# Nanobody design against a TonB family protein from Oxalobacteraceae

Target sequence: MFRHSSARKAALGFALACAMAGCAPLSGAQHDAGGVTQKALLDFNSCAKPMYPESDLRERHQGTVALDFKVGQDGKVTASKVQHSSGFAGLDEAARVALEKCSFKPALKDGQPVEAWTVVQYVWTLG

Starting nanobody (VHH): QVQLQESGGGLVMTGGSLRLSCAVSGRTFSLSNMAWFRQAPGKEREFVSGMNLFDGSTYSADSVKDRFTISRDKTKNTVYLQMNSLKPEDTAVYYCAAGTRLSSVPSKDAKDLDYWGQGTQVTVSS

Computed backbone of the complex, before any changes:
């Protein structure tokens, strides 16, 4: 009885408050996280490679750090943090500081730049 | 998602030169390094030369560092291997490879490269 209202035939249009044809569909569309989402991508020509900290190099420290970067609509980093440590704070900080200076292609939602977090891993190795 | 296509292989006399090309297509923005490897019959695939796309630095195996030069044309998404002073020992199938791994020193290990071309034969005759 209840679910038999003609609003069901309103066919997904815009009309959130509109009981017109089409509004309800938008409930399905947004569920899918909508349009194509492309995550932010680092531009390798925009910054310098992280330098090995002298003390970590001397101690031959190695490891992989995962970094979270908040990338604005203009491709600039607005916040950064260590998501998963390499095991050495010096290595983590060196990678974070160097890579946060890089530009990124911003994340896209339905073809439009949006601010979003992205993860970048950096491998500290001596070869 | 990334495709690599080698070209430029062939037969060349000892002492000659050849330039290999690797056309890169697809989602190339995700790549952090490019490399050339080669494999002679009955041997393991070995590193030849590579480029860190982060800073443009290049690295070559000792056996070729004075004879082979890796370079790229960013506008064509193409990487080259200029091979000079070729020797019979350089006979192999040459592969272009690309990786997404960000690192302080690019790996010369084939298992760390994510994308591979189908290879191009280089034959150096006496």
């Amino acid at each position: 009885m209840f679910r038999h209202s003609s609003a069901r035939k309103a066919a997904l249009g815009f009309a959130l408050a509109c009981a017109m044809a089409g509004c309800a569909p938008l409930s399905g569309a947004q569920h899918d996280a909508g349009g194509v989402t492309q995550k932010a991508l680092l531009d390798f020509n925009s910054c310098a490679k992280p330098m090995y900290p002298e003390s970590d190099l001397r101690e031959r420290h190695q490891g992989t750090v995962a970094l979270d970067f908040k990338v604005g609509q203009d491709g600039k980093v607005t916040a950064s943090k260590v998501q998963h440590s390499s095991g050495f704070a010096g290595l983590d900080e060196a990678a974070r500081v160097a890579l946060e200076k890089c530009s990124f292609k911003p994340a896209l939602k339905d073809g439009q730049p949006v601010e979003a977090w992205t993860v970048v891993q950096y491998v500290w190795t001596l070869g | 998602q990334v495709q690599l296509q080698e070209s430029g292989g062939g037969l060349v006399m000892t002492g000659g030169s050849l330039r290999l090309s690797c056309a890169v297509s697809g989602r190339t923005f995700s790549l952090s390094n490019m490399a050339w490897f080669r494999q002679a019959p009955g041997k393991e695939r070995e590193f030849v030369s590579g480029m860190n796309l982060f800073d443009g630095s290049t690295y070559s195996a000792d056996s070729v560092k004075d004879r082979f030069t890796i370079s790229r044309d960013k506008t064509k998404n193409t990487v080259y291997l200029q091979m000079n002073s070729l020797k019979p020992e350089d006979t192999a199938v040459y592969y272009c490879a690309a990786g997404t791994r960000l690192s302080s020193v690019p790996s010369k290990d084939a298992k760390d490269l994510d994308y591979w071309g189908q290879g191009t034969q280089v034959t150096v005759s006496s």

The site combines the target's loop and short helix from Leu41 to Tyr52, nearby Leu99 and Lys105, and a strand from Val120 to Trp124 with the tail beyond it. The nanobody's Phe29 (CDR1) lies against target Leu41, Leu42, Asp43 and Lys105. In CDR2, Phe54 covers the patch around target Phe44 and Pro50, and Asp55 forms a salt bridge with target Lys49. CDR3 runs along the strand, with Leu102 and Ser104 hydrogen-bonding to the target's Val123 backbone.

Both chains are numbered sequentially, without an antibody numbering scheme, and all mutations are in the nanobody. Every structure and binding effect here is computed rather than measured, and may be mistaken.

## 1. D55W + S104Q

This variant ranks far lower than the starting design. It yields no reliable pose, so its contacts are unknown. Tryptophan removes the charge that Asp55 offered target Lys49, while glutamine lengthens a CDR3 residue nestled against target Tyr52, Tyr122 and Trp124. Either could be responsible.

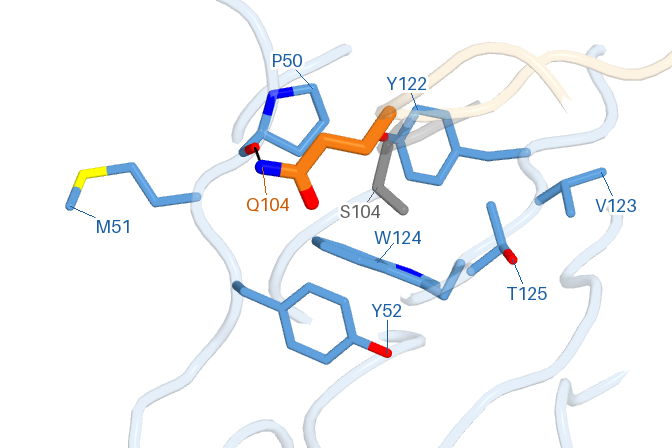
S104Q near target Tyr52, Tyr122 and Trp124, with the old side chain gray, the new one orange and target residues blue. Dashes in these pictures mark polar contacts in a single prediction; some don't hold up in repeat predictions, and the text doesn't count them.

## 2. V105G

The variant is predicted to bind more tightly and becomes the current lead. In CDR3, Val105 rested on target Gly127, whereas glycine only grazes Thr125. Hydrogen bonds appear elsewhere, from nanobody Arg101 to target Gln121 and from nanobody Lys108 to the Gly127 backbone. The gain may come from the loop resettling.

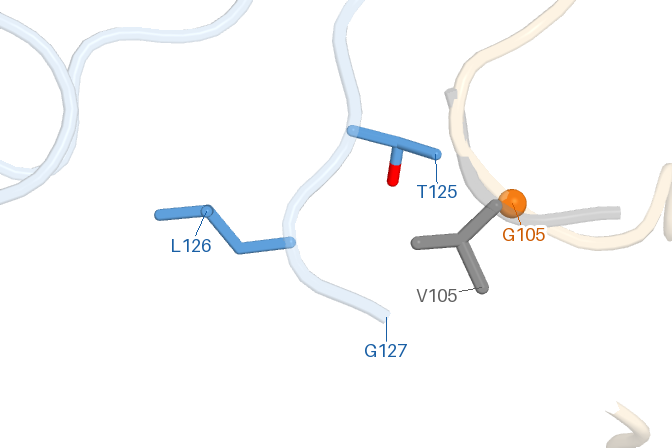
V105G beside target Thr125, Leu126 and Gly127.

## 3. N52D + F54W

This CDR2 pair outperforms the current lead in silico and is carried forward. Asn52 had no lasting contact, but Asp52 joins Asp55 in pairing with the positive charge of target Lys49. Trp54 covers much the same patch as phenylalanine, touches target Leu99, and hydrogen-bonds to the backbone of Phe44 and Cys47. Its indole combines a broad face with an NH donor, which suits a hydrophobic patch edged by exposed backbone.

In CDR3, Ser103 gains a bond to the target's Val123 backbone and Arg101 loses its bond to Gln121. Both mutations make chemical sense, but their contributions cannot be separated.

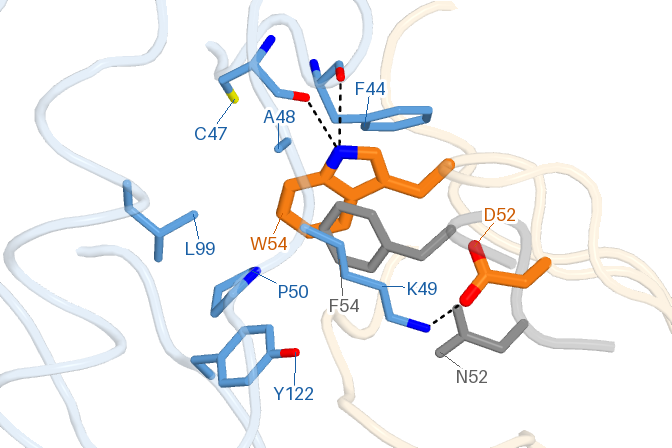
N52D + F54W with target Phe44, Cys47, Lys49, Pro50 and Leu99.

## 4. D55Q + L102M

The combination ranks lower than the current lead. Gln55 still touches target Lys49 but cannot form a salt bridge. Met102 keeps leucine's contacts with target Tyr122 and Val123 and extends to Leu42, Phe44 and Val120, while nanobody Phe29 loses Leu42. The lost charge or crowding by methionine could outweigh the added packing.

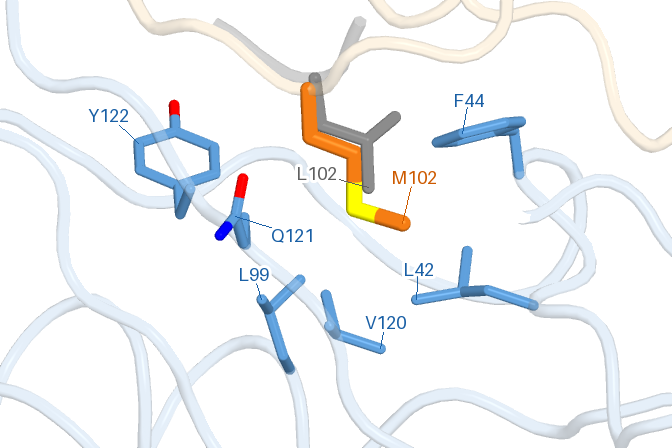
L102M among target Leu42, Phe44, Val120 and Tyr122.

## 5. S30Y + W54K

Predicted binding is much weaker. Lys54 preserves the backbone hydrogen bonds and the contact with target Phe44, but gives up Ala48, Lys49, Pro50 and Leu99. A slender, positive chain seems a poor substitute for a ring beside target Lys49. In CDR1, Tyr30 leans on target Leu41, which serine only brushed, and nanobody Phe29 loses Leu41, Leu42 and Lys105. Both aromatic anchors suffer, despite some new contacts elsewhere.

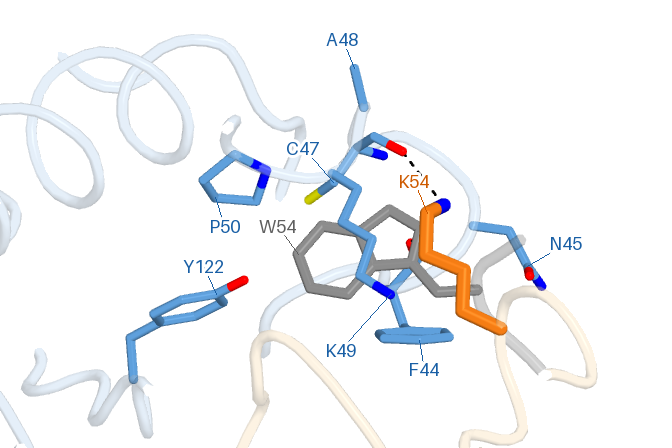
W54K near target Phe44, Cys47, Lys49 and Pro50.

## 6. S32N

The ranking is essentially unchanged, and Ser32 stays. Serine and asparagine both sit against target Phe44, so this CDR1 position appears to accept a slightly larger polar group without benefit.

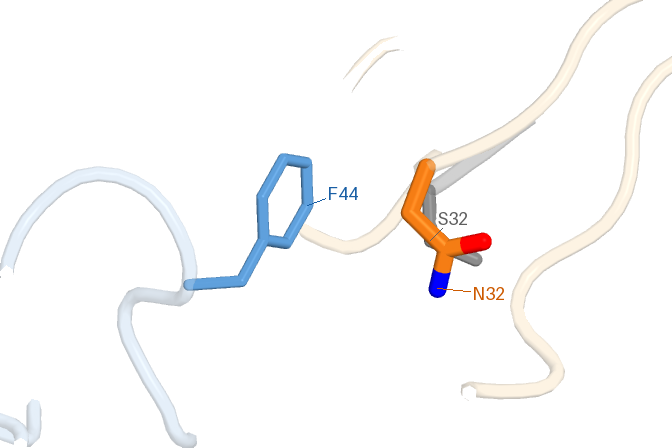
S32N next to target Phe44.

## 7. L102M + S103Y

This variant underperforms the current lead in silico. Met102 again reaches target Leu42, Phe44 and Val120. Tyr103 trades serine's hydrogen bond to the target's Val123 backbone for packing on Val123 and Thr125 and a backbone bond to Lys49. Nanobody Arg101 loses Val123, and Ser104 loses its bond to Tyr122. Methionine is common to this variant and variant 4, making it a suspect, though it is never tested alone.

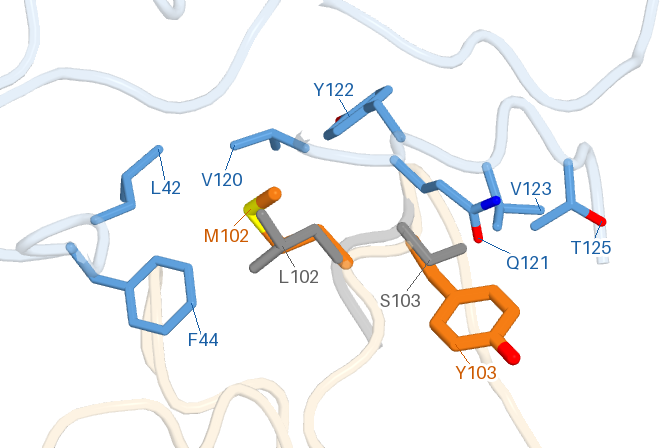
L102M + S103Y along target Val120 to Thr125, with Leu42 and Phe44.

## 8. F29W + D52H

The pair ranks far lower. Trp29 retains phenylalanine's partners on the target and adds a backbone hydrogen bond with Phe44. His52, however, hardly reaches target Lys49, and its salt bridge is gone. That loss is the most visible explanation, although a cost from the larger ring at 29 remains possible.

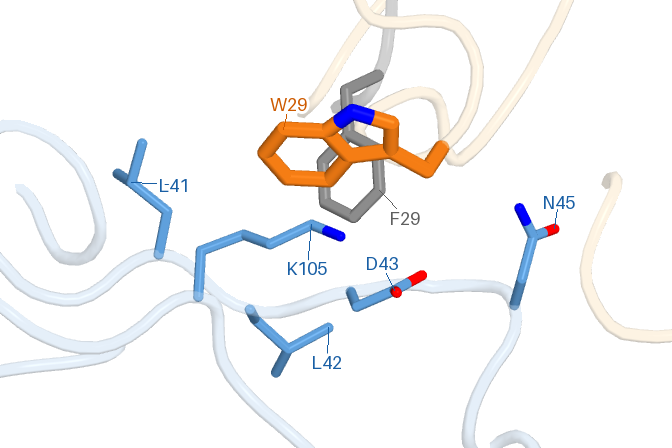
F29W against target Leu41, Leu42, Asp43 and Lys105.

## 9. L102Y + S104W

These mutations are predicted to weaken binding. Tyr102 spreads onto target Leu42, Phe44 and Val120, as methionine did. Trp104 keeps serine's aromatic neighbors and adds target Lys49, but drops the hydrogen bond to the Thr125 backbone, with which nanobody Gly105 now pairs. Nanobody Ser32 also loses target Phe44. The extra bulk may strain the fit along the strand.

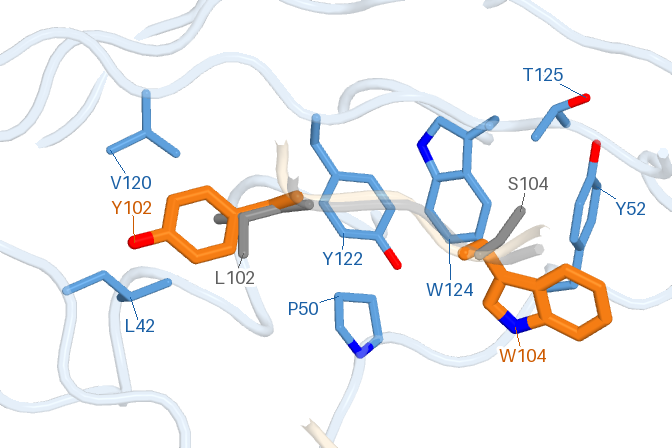
L102Y + S104W with target Leu42, Tyr52, Val120, Tyr122 and Trp124.

## 10. D55P

The variant ranks about level with the current lead and is not adopted. Proline gives up the salt bridge and scarcely touches target Lys49. Nanobody Trp54 gains a backbone hydrogen bond to that lysine, while Phe29 loses target Leu42. The charge at 55 thus seems dispensable when Asp52 is present, which casts further suspicion on Met102 in variant 4.

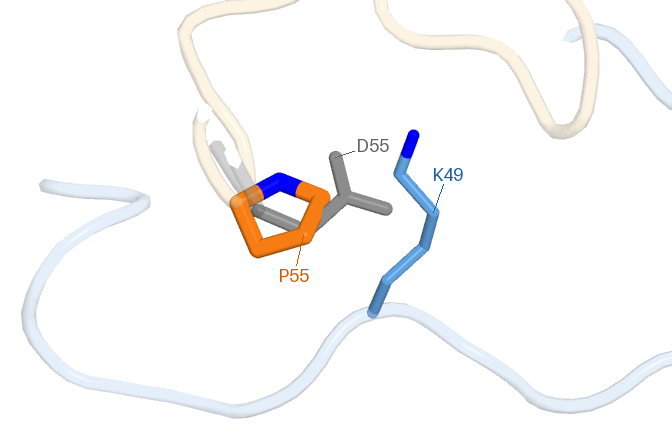
D55P beside target Lys49.

## 11. S32L

Leucine ranks lower than serine here. Both contact target Phe44, so the contacts do not explain the drop. Adding hydrophobicity beside that ring is evidently not enough.

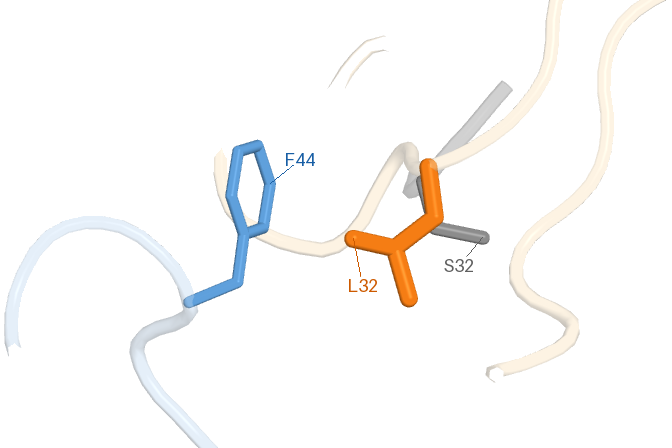
S32L next to target Phe44.

## 12. S103F + G105I

Predicted binding hardly changes, and the current lead stands. Phe103 replaces serine's hydrogen bond with packing on target Val123 and Thr125, while Ile105 reaches Leu126 and Gly127. As in variant 7, nanobody Arg101 loses Val123 and Ser104 loses its bond to Tyr122. The new packing may simply offset those losses.

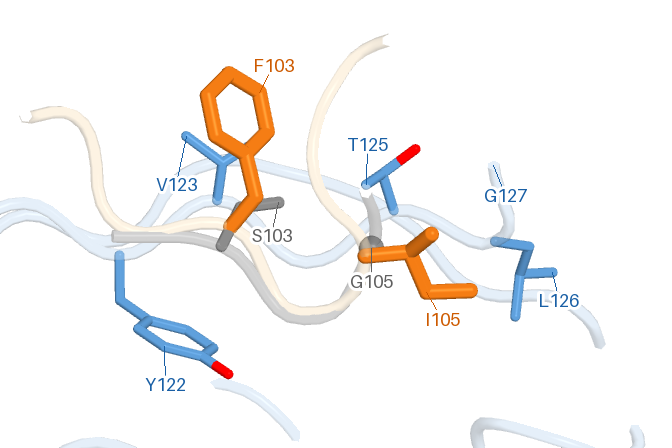
S103F + G105I along target Val123 and Thr125 to Gly127.

## 13. F29L + S30I

This CDR1 pair underperforms in silico. Leu29 holds none of phenylalanine's contacts with target Leu41, Leu42, Asp43 and Lys105. Ile30 settles on target Asp43 and Phe44, and CDR3 picks up contacts with Leu42 and Gly127, but these apparently cannot replace the flat aromatic ring.

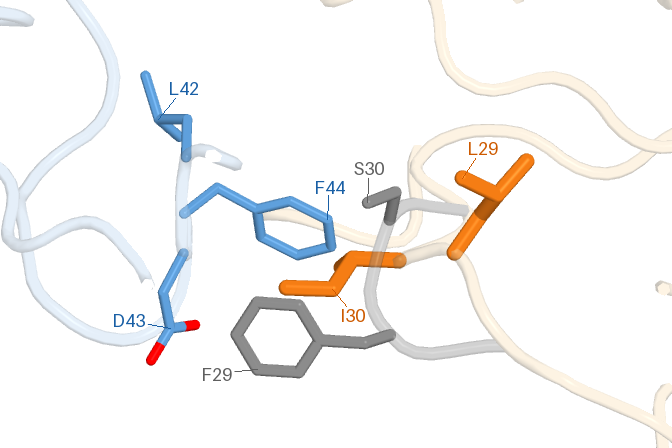
F29L + S30I near target Leu42, Asp43 and Phe44, with the old binder overlaid on the new pose.

## 14. L31I + S32V

The variant is predicted to bind more tightly and takes over as the current lead. Ile31 only skims target Phe44, as leucine did, and Val32 rests on it, as serine did. Contacts therefore do not account for the gain. Both new residues are β-branched and might steady CDR1, or compact valine may fit the ring better than leucine did in variant 11.

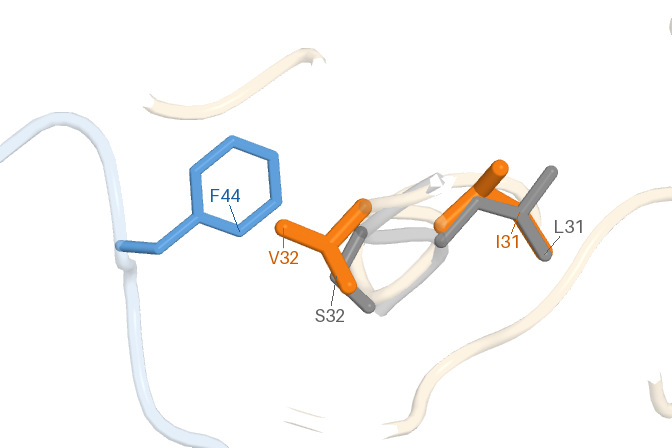
L31I + S32V beside target Phe44.

## 15. F29I + V32M

The ranking falls sharply. Ile29 keeps target Leu41 and Asp43 but loses Lys105, and Met32 contacts Phe44 as valine did. The result echoes earlier variants with an aliphatic residue at 29 or a longer hydrophobic one at 32, and both may contribute.

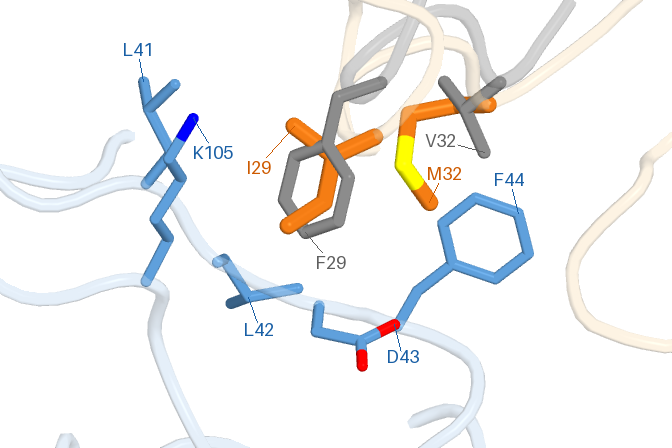
F29I + V32M with target Leu41, Asp43, Phe44 and Lys105.

## 16. G105T

Threonine performs about as well as glycine in silico, and Gly105 stays. It hydrogen-bonds to the target's Thr125 backbone and lies along Thr125 to Gly127, a tail that glycine hardly touches. Contacts with a possibly mobile chain end may be worth little.

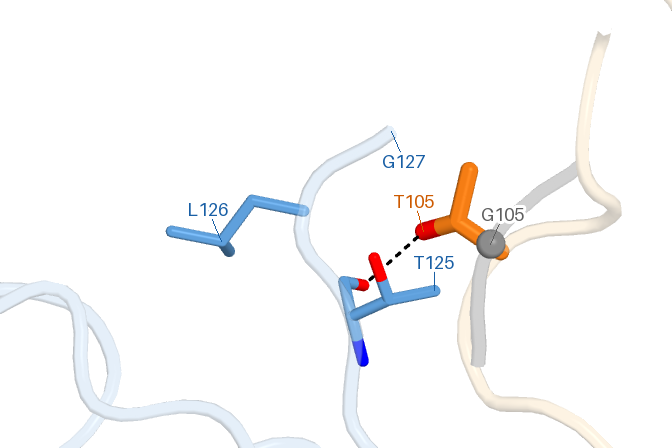
G105T against target Thr125, Leu126 and Gly127.

## 17. G105Y + K108R

The ranking again holds steady, leaving the current lead in place. Tyr105 covers the same target tail, and Arg108 loses lysine's faint contact with Gly127. Nanobody Ser103 adds a backbone bond to target Tyr122. Since even tyrosine fits at 105, size alone is unlikely to explain why glycine outranked valine.

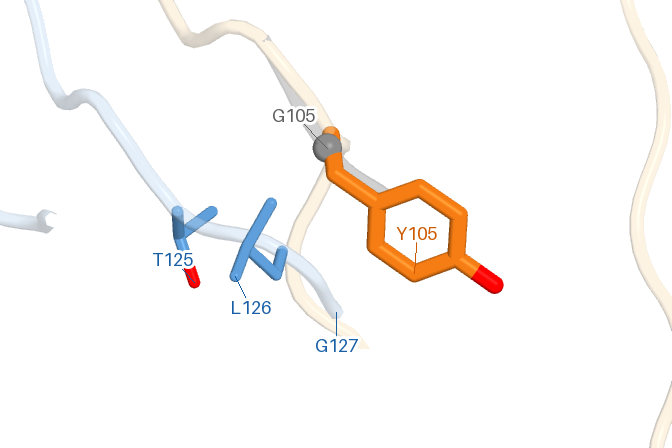
G105Y against target Thr125, Leu126 and Gly127.

## The resulting design

The best design is variant 14, carrying L31I + S32V + N52D + F54W + V105G. It ranks far higher than the start, and its interface is predicted with confidence.

Final sequence: QVQLQESGGGLVMTGGSLRLSCAVSGRTFSIVNMAWFRQAPGKEREFVSGMDLWDGSTYSADSVKDRFTISRDKTKNTVYLQMNSLKPEDTAVYYCAAGTRLSSGPSKDAKDLDYWGQGTQVTVSS

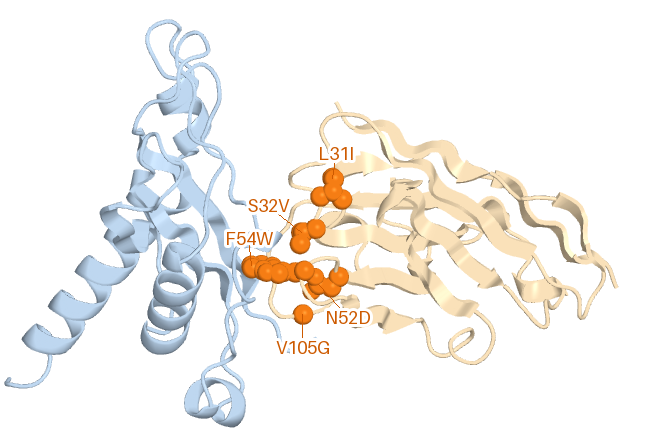
The final complex, with the target pale blue, the nanobody pale orange and side chains that differ from the start as orange spheres.

## What this target wants

The predictions favor two aromatic anchors on the nanobody: Phe29 against target Leu41, Asp43 and Lys105, and Trp54 across the patch formed by Phe44, Pro50 and Leu99, where it also bonds to the backbone. They favor a negative charge at 52 facing target Lys49, with the second charge at 55 apparently optional. Beside target Phe44, compact Val32 together with Ile31 does best.

Along the target strand, the models prefer Leu102 and small Ser104, both paired with the Val123 backbone. Position 103 may tolerate a ring, and 105 accepts several side chains, none clearly improving on glycine.

The predictions argue against replacing Phe29, putting lysine at 54 or histidine at 52, placing leucine or methionine at 32, and enlarging 102 or 104. Apart from S32L, these warnings come from paired mutations, so the blame assigned to each is provisional.